Target, a bacterial methylated-DNA--protein-cysteine methyltransferase: MQLAFTEMDTPVGVLKLVAHDHALVAVMWDNEDHKRVRLANLVRQDDHPILLKTQQQLQDYFSGQRQQFDVPLDFEGTEFQKKVWQALLSIPFGETRSYKQIAEQVGSVNAMRAVGAANGKNPISIIAPCHRVVGASGKLVGFAGGLDNKAILLKLESSTSKF

Starting design, a 66-residue minibinder: SLEQKKAEVEDILNEIFAKIYTRIIDYLLYLKKEGKIEKVDEMEVNKILNKPFDKIKDEIIEIIKQ

The site centred on the target helix bearing Arg113, Ala114, Ala117 and Lys121, with Asn110 and Ala111 in the loop just before it. It also took in a patch around Thr78 and Phe80 and a loop running from Gly135 to Gly142. The binder's first helix reached that loop through Asp11 and lay against the target helix with Phe17, Ala18, Tyr21 and Asp26. Its second helix met the Thr78 patch and the region around Asn110. All the structures and outcomes here were computed, and none was measured in an experiment.

The first design made the mutation Asn50→Leu in the binder's second helix, and predicted affinity was higher. Asn50 had hydrogen bonded to the target's Arg113 and to the backbone of Asn110, whereas leucine simply rested against Asn110. Elsewhere, binder Thr22, Leu29 and Glu42 gained contact with target Lys121, Thr78 and Phe80, respectively, while a few other contacts lapsed. The added packing may have outweighed the lost hydrogen bonds. This became the running best.

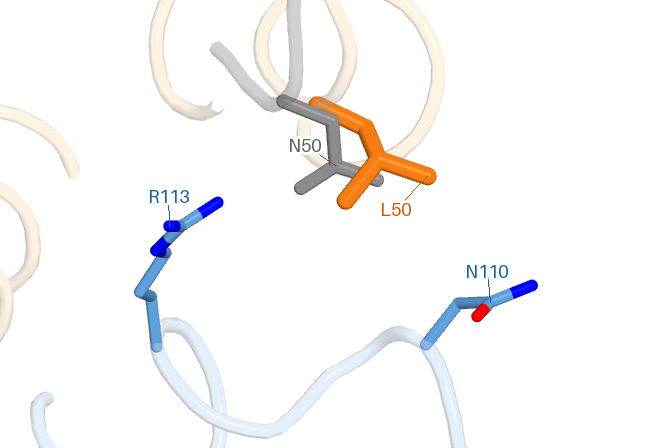
Asn50→Leu beside target Asn110 and Arg113, with the old side chain in gray, the new one in orange and the target's residues in blue. Throughout, dashed lines are the polar contacts of just the one model drawn; the description keeps to bonds found in a majority of the models.

Phe17→Tyr, in the first helix, gave a much lower predicted affinity. The ring stayed against target Arg113 and also reached Ala114, although binder Glu8 and Ala18 lost their packing with target Lys139 and Gly116. The contacts did not clearly explain so large a drop. One possibility is that the hydroxyl had to shed water without finding a hydrogen bond partner.

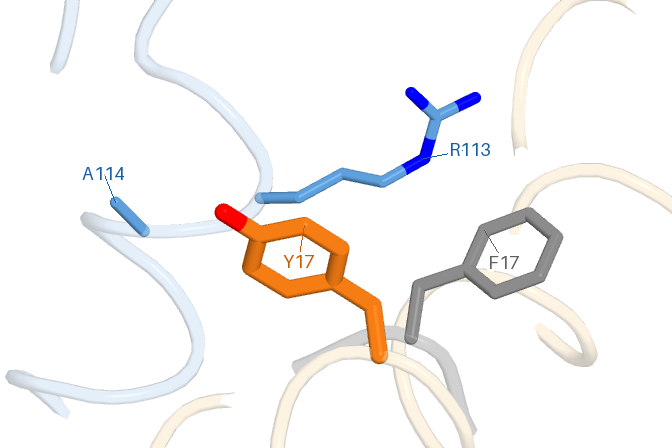
Phe17→Tyr with target Arg113 and Ala114.

With Ala18→Asn, one position along, predicted affinity fell far below the running best. The alanine methyl had fitted against target Gly116 and Ala117, and the mutant could not be placed reliably on the target. Such small residues let helices approach closely, so there was probably little room for a larger, polar amide.

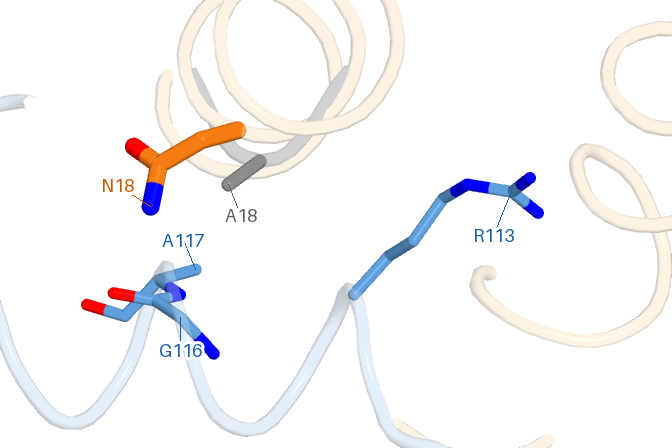
Ala18→Asn near target Arg113, Gly116 and Ala117.

Thr22→Tyr, a turn further up the first helix, lowered predicted affinity. Threonine had leaned on target Lys121. Tyrosine kept that contact, reached Ala117, and hydrogen bonded to Gln81 and the backbone of Ala118. However, binder Gln4, Glu8 and Ala18 lost interactions with target Ser137, Lys139 and Gly116, suggesting that accommodating the big ring disturbed the rest of the helix.

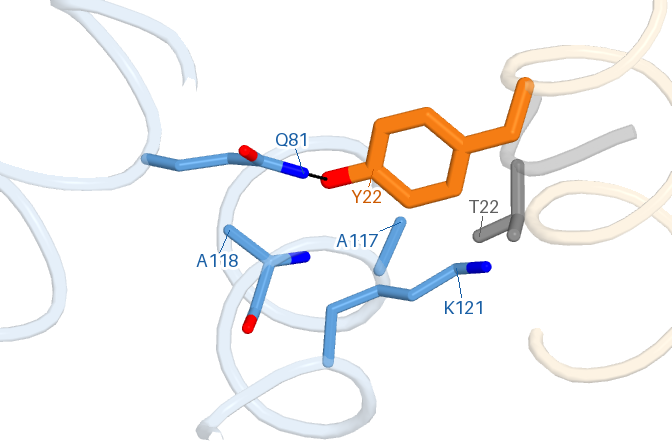
Thr22→Tyr among target Gln81, Ala117, Ala118 and Lys121.

In the second helix, Asn46→Ser left predicted affinity much lower. Both side chains hydrogen bonded to the backbone of target Asn110, but serine no longer sat against Ala111, and several first-helix contacts changed too. Keeping the hydrogen bond was apparently not enough when the side chain filled less space.

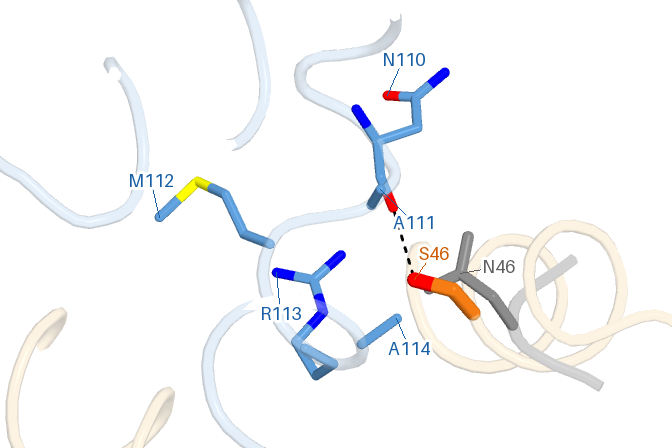
Asn46→Ser with the target stretch from Asn110 to Ala114.

The next design combined Glu8→Leu and Ala18→Val in the first helix with Glu42→His in the second, and its predicted affinity was lower. Leu8 gave up the salt bridge to target Lys139 and found no lasting contact in return. Val18 touched target Arg113 and Ala117 instead of Gly116 and Ala117. His42 preserved glutamate's interactions with target Thr78 and Phe80 and added Gln81. The lost charge pair or crowding at position 18 could have contributed, but no single mutation could be blamed.

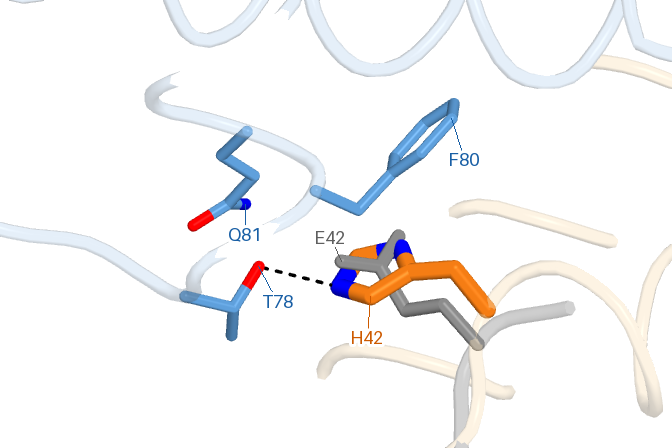
Glu42→His with target Thr78, Phe80 and Gln81.

Predicted affinity dropped sharply with Asp26→Val, late in the first helix. Aspartate had formed a salt bridge with target Lys121, and the valine design had no trustworthy bound arrangement. Valine both removes the charge and, being branched near the backbone, suits helices poorly, so either could have mattered.

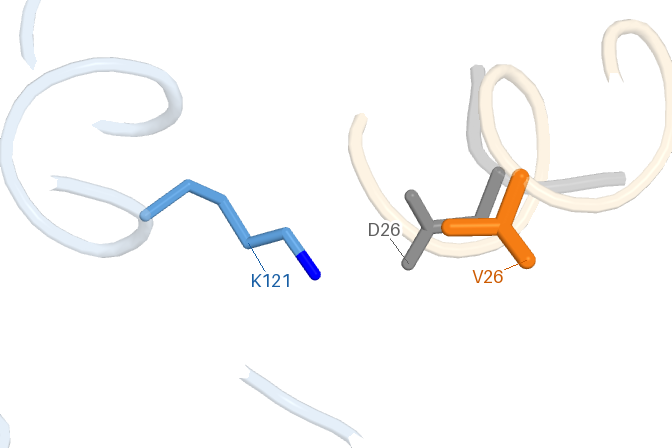
Asp26→Val and target Lys121.

Asp26→Leu, at the same position, also gave a far lower predicted affinity. Again the partner for target Lys121 was gone and the binder's placement was uncertain. Since leucine is comfortable in helices, the two results together pointed to the missing carboxylate as the likelier cause.

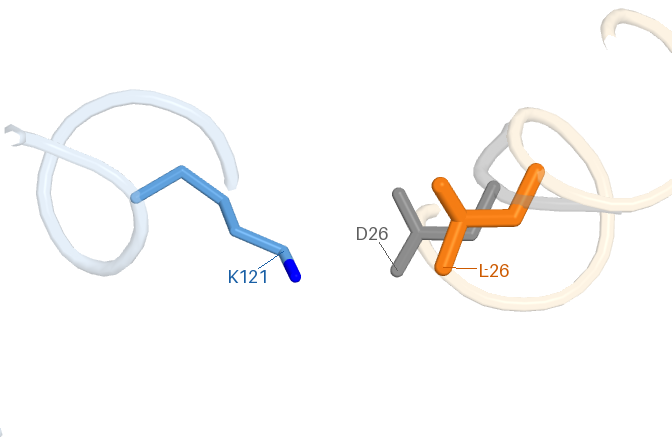
Asp26→Leu and target Lys121.

Asn14→Ser, in the first helix, raised predicted affinity. Asparagine had lain against target Arg113 and hydrogen bonded to it, while serine only grazed Met112 and Arg113. Binder Glu10, a turn away, now formed a salt bridge with Arg113 and touched Met112. The smaller residue may have made room for that pairing, though the same bridge had appeared in designs that fared worse and was unlikely to be the whole explanation. The running best now carried Ser14 and Leu50.

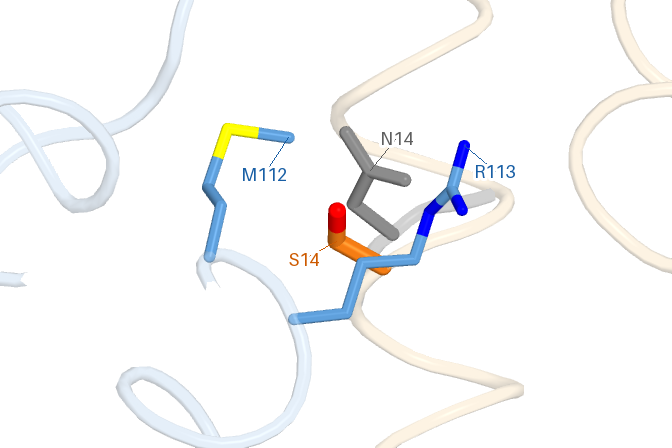
Asn14→Ser beside target Met112 and Arg113.

On that background, Phe17→Thr made predicted affinity much lower. Phenylalanine had been in contact with target Arg113 and Ala114, but threonine reached only Arg113. An aromatic ring offers an arginine a broad face to lie along, and a short polar side chain presumably could not replace it, even with some packing gained at binder Ala18 and Asn46.

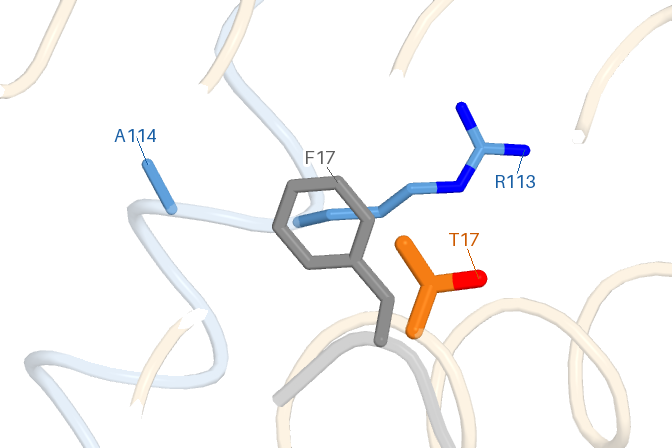
Phe17→Thr with target Arg113 and Ala114.

Ile24→Val left predicted affinity essentially unchanged. Neither side chain at this first-helix position made sustained contact with the target, consistent with the loss of a methyl group mattering little. The running best kept isoleucine.

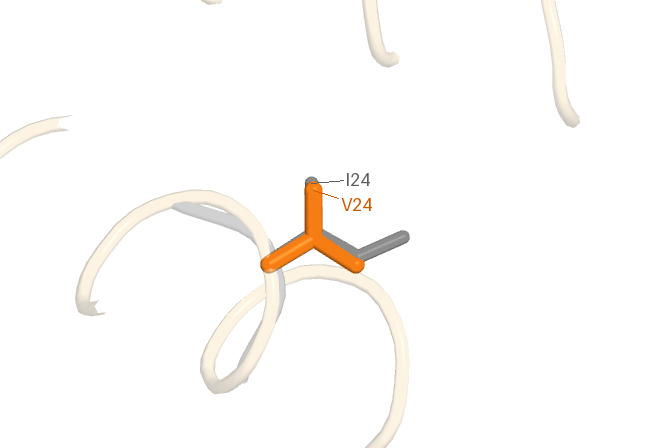
Ile24→Val, with no target residue near enough to be drawn.

Glu15→Leu, also in the first helix, came out about level in predicted affinity. Glutamate had hydrogen bonded to the backbone of target Gly142, which leucine merely brushed. That bond was probably worth little, as is common when water can supply an equivalent one. The mutation was not carried forward.

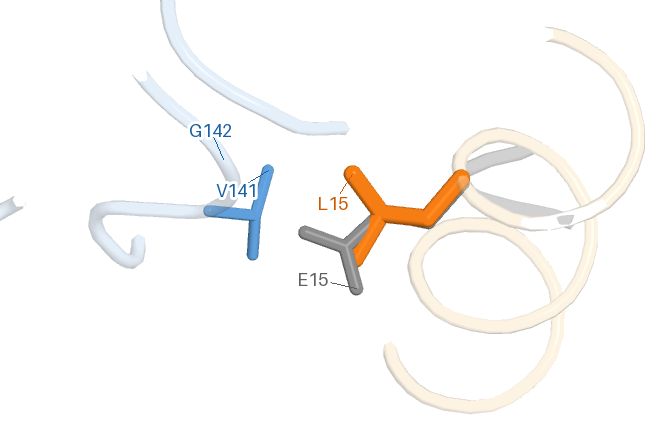
Glu15→Leu near target Val141 and Gly142.

Near the binder's N-terminus, Gln4→Tyr made no appreciable difference to predicted affinity. Glutamine had only skimmed target Ser137 and Lys139, whereas tyrosine settled against Ser137 and hydrogen bonded to Lys139. These additions at the edge of the interface seemed to bring no net benefit, and Gln4 stayed.

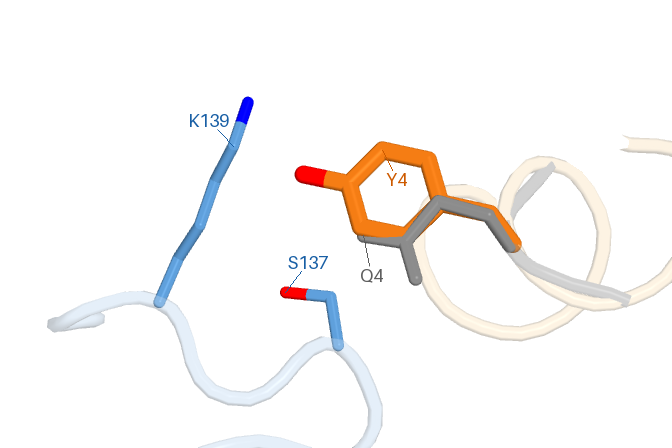
Gln4→Tyr with target Ser137 and Lys139.

The Asn46→Ile design had a lower predicted affinity than the running best. Isoleucine kept contact with target Ala111 and added Phe80 and Ala114, but could not hydrogen bond to the Asn110 backbone. Binder Met43 also lost its hold on target Phe80 and Ala111, so the new packing may have come at a neighbour's expense. Taken with serine, this suggested that the position needed both asparagine's reach and its polar end.

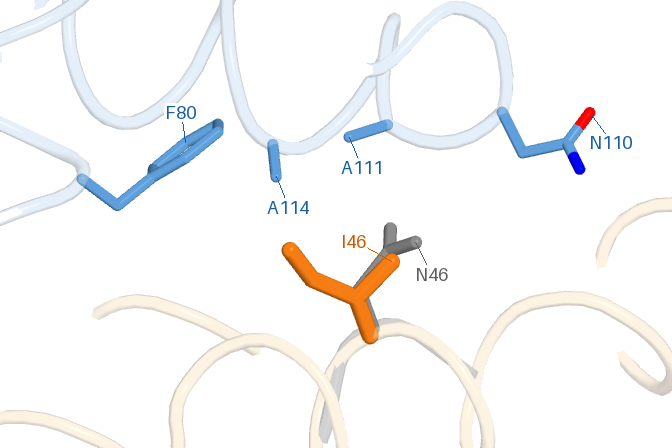
Asn46→Ile among target Phe80, Asn110, Ala111 and Ala114.

Phe53→Tyr, in the second helix, sent predicted affinity far lower. Tyrosine pressed against target Arg113, which phenylalanine had scarcely reached. Meanwhile binder Glu10 lost its salt bridge to that arginine, and binder Phe17 and Ala18 lost contact with target Ala114 and Ala117. The hydroxyl may have crowded Arg113 and unsettled the first helix around it.

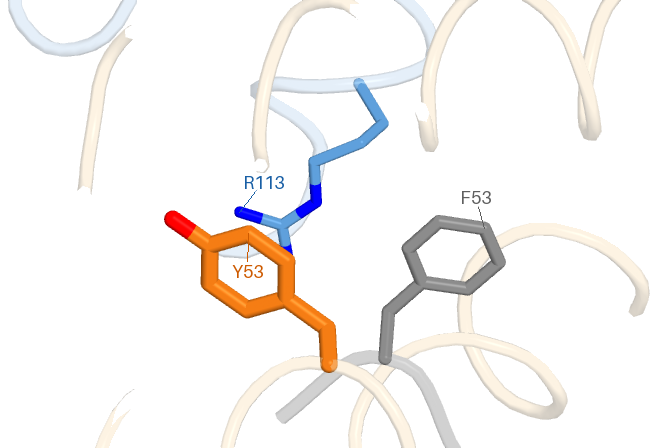
Phe53→Tyr beside target Arg113.

For Phe17→Arg, predicted affinity was much lower. The ring that had covered target Arg113 and Ala114 was gone, and no dependable binding geometry emerged. Repulsion from Arg113 was plausible, but as neutral tyrosine and threonine had also done badly, the broader inference was a preference for a nonpolar aromatic ring.

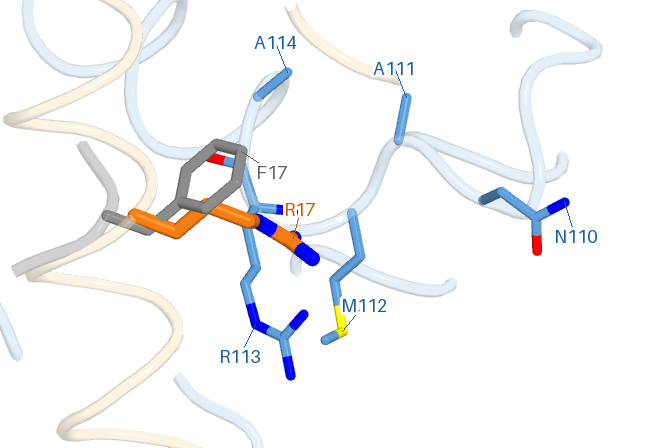
Phe17→Arg laid onto the earlier design's pose, with target residues Asn110 to Ala114.

Another design made Glu8→Trp and Thr22→Asn in the first helix together with Leu50→Asn in the second, and predicted affinity was higher. Trp8 traded the salt bridge with target Lys139 for packing against Ser137 and Lys139. Asn22 kept threonine's contact with target Lys121, and also touched Ala117 and hydrogen bonded to its backbone. Asn50 restored the original hydrogen bonds to target Arg113 and the Asn110 backbone. None of these could be credited separately, particularly since leucine had earlier beaten asparagine at position 50 as a single mutation. All three were kept.

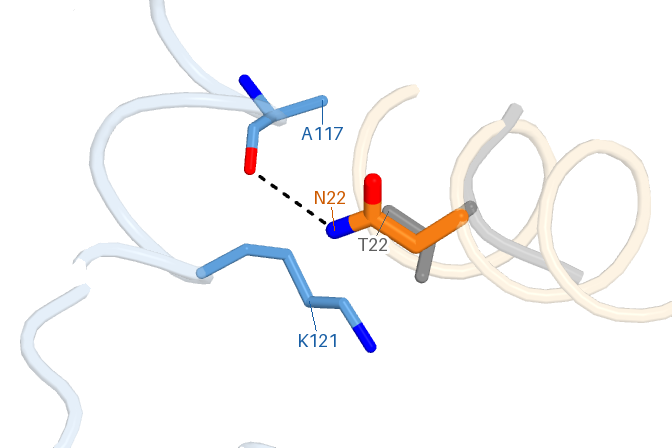
Thr22→Asn with target Ala117 and Lys121.

That design was the best overall, with a confidently modelled interface and a far higher predicted affinity than the start. Because position 50 had reverted, its net mutations were Glu8→Trp, Asn14→Ser and Thr22→Asn.

Final sequence: SLEQKKAWVEDILSEIFAKIYNRIIDYLLYLKKEGKIEKVDEMEVNKILNKPFDKIKDEIIEIIKQ

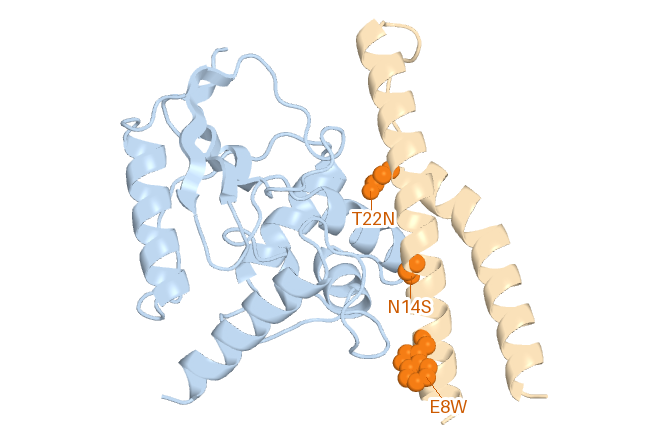
The whole final complex, with the target in pale blue, the binder in pale orange and the side chains that differ from the start as orange spheres.

Overall, the predictions favored a binder that surrounded target Arg113 without crowding it. On the binder, that meant phenylalanine at 17, a small serine at 14, and phenylalanine rather than tyrosine at 53, with Glu10 and Asp54 supplying salt bridges in the final model. They also favored a small alanine at 18 against the target helix, an acidic residue at 26 facing target Lys121, and asparagine at 46 to combine packing with a backbone hydrogen bond. Tryptophan at 8 and asparagine at 22 were supported only in combination, while position 50 accommodated either leucine or asparagine.

Binder Asp11 held the target loop at Ala136 and Ser137, Tyr21 covered target Ala114 and Ala117, and Leu29, Glu42 and Met43 met the Thr78 and Phe80 patch, though none of these was mutated alone. The substitutions tried at binder positions 4, 15 and 24 mattered little. What the predictions argued against was a polar or charged replacement for Phe17, asparagine at 18, a bulky ring at 22, a hydrophobic residue in place of Asp26, and a shorter or purely nonpolar side chain at 46.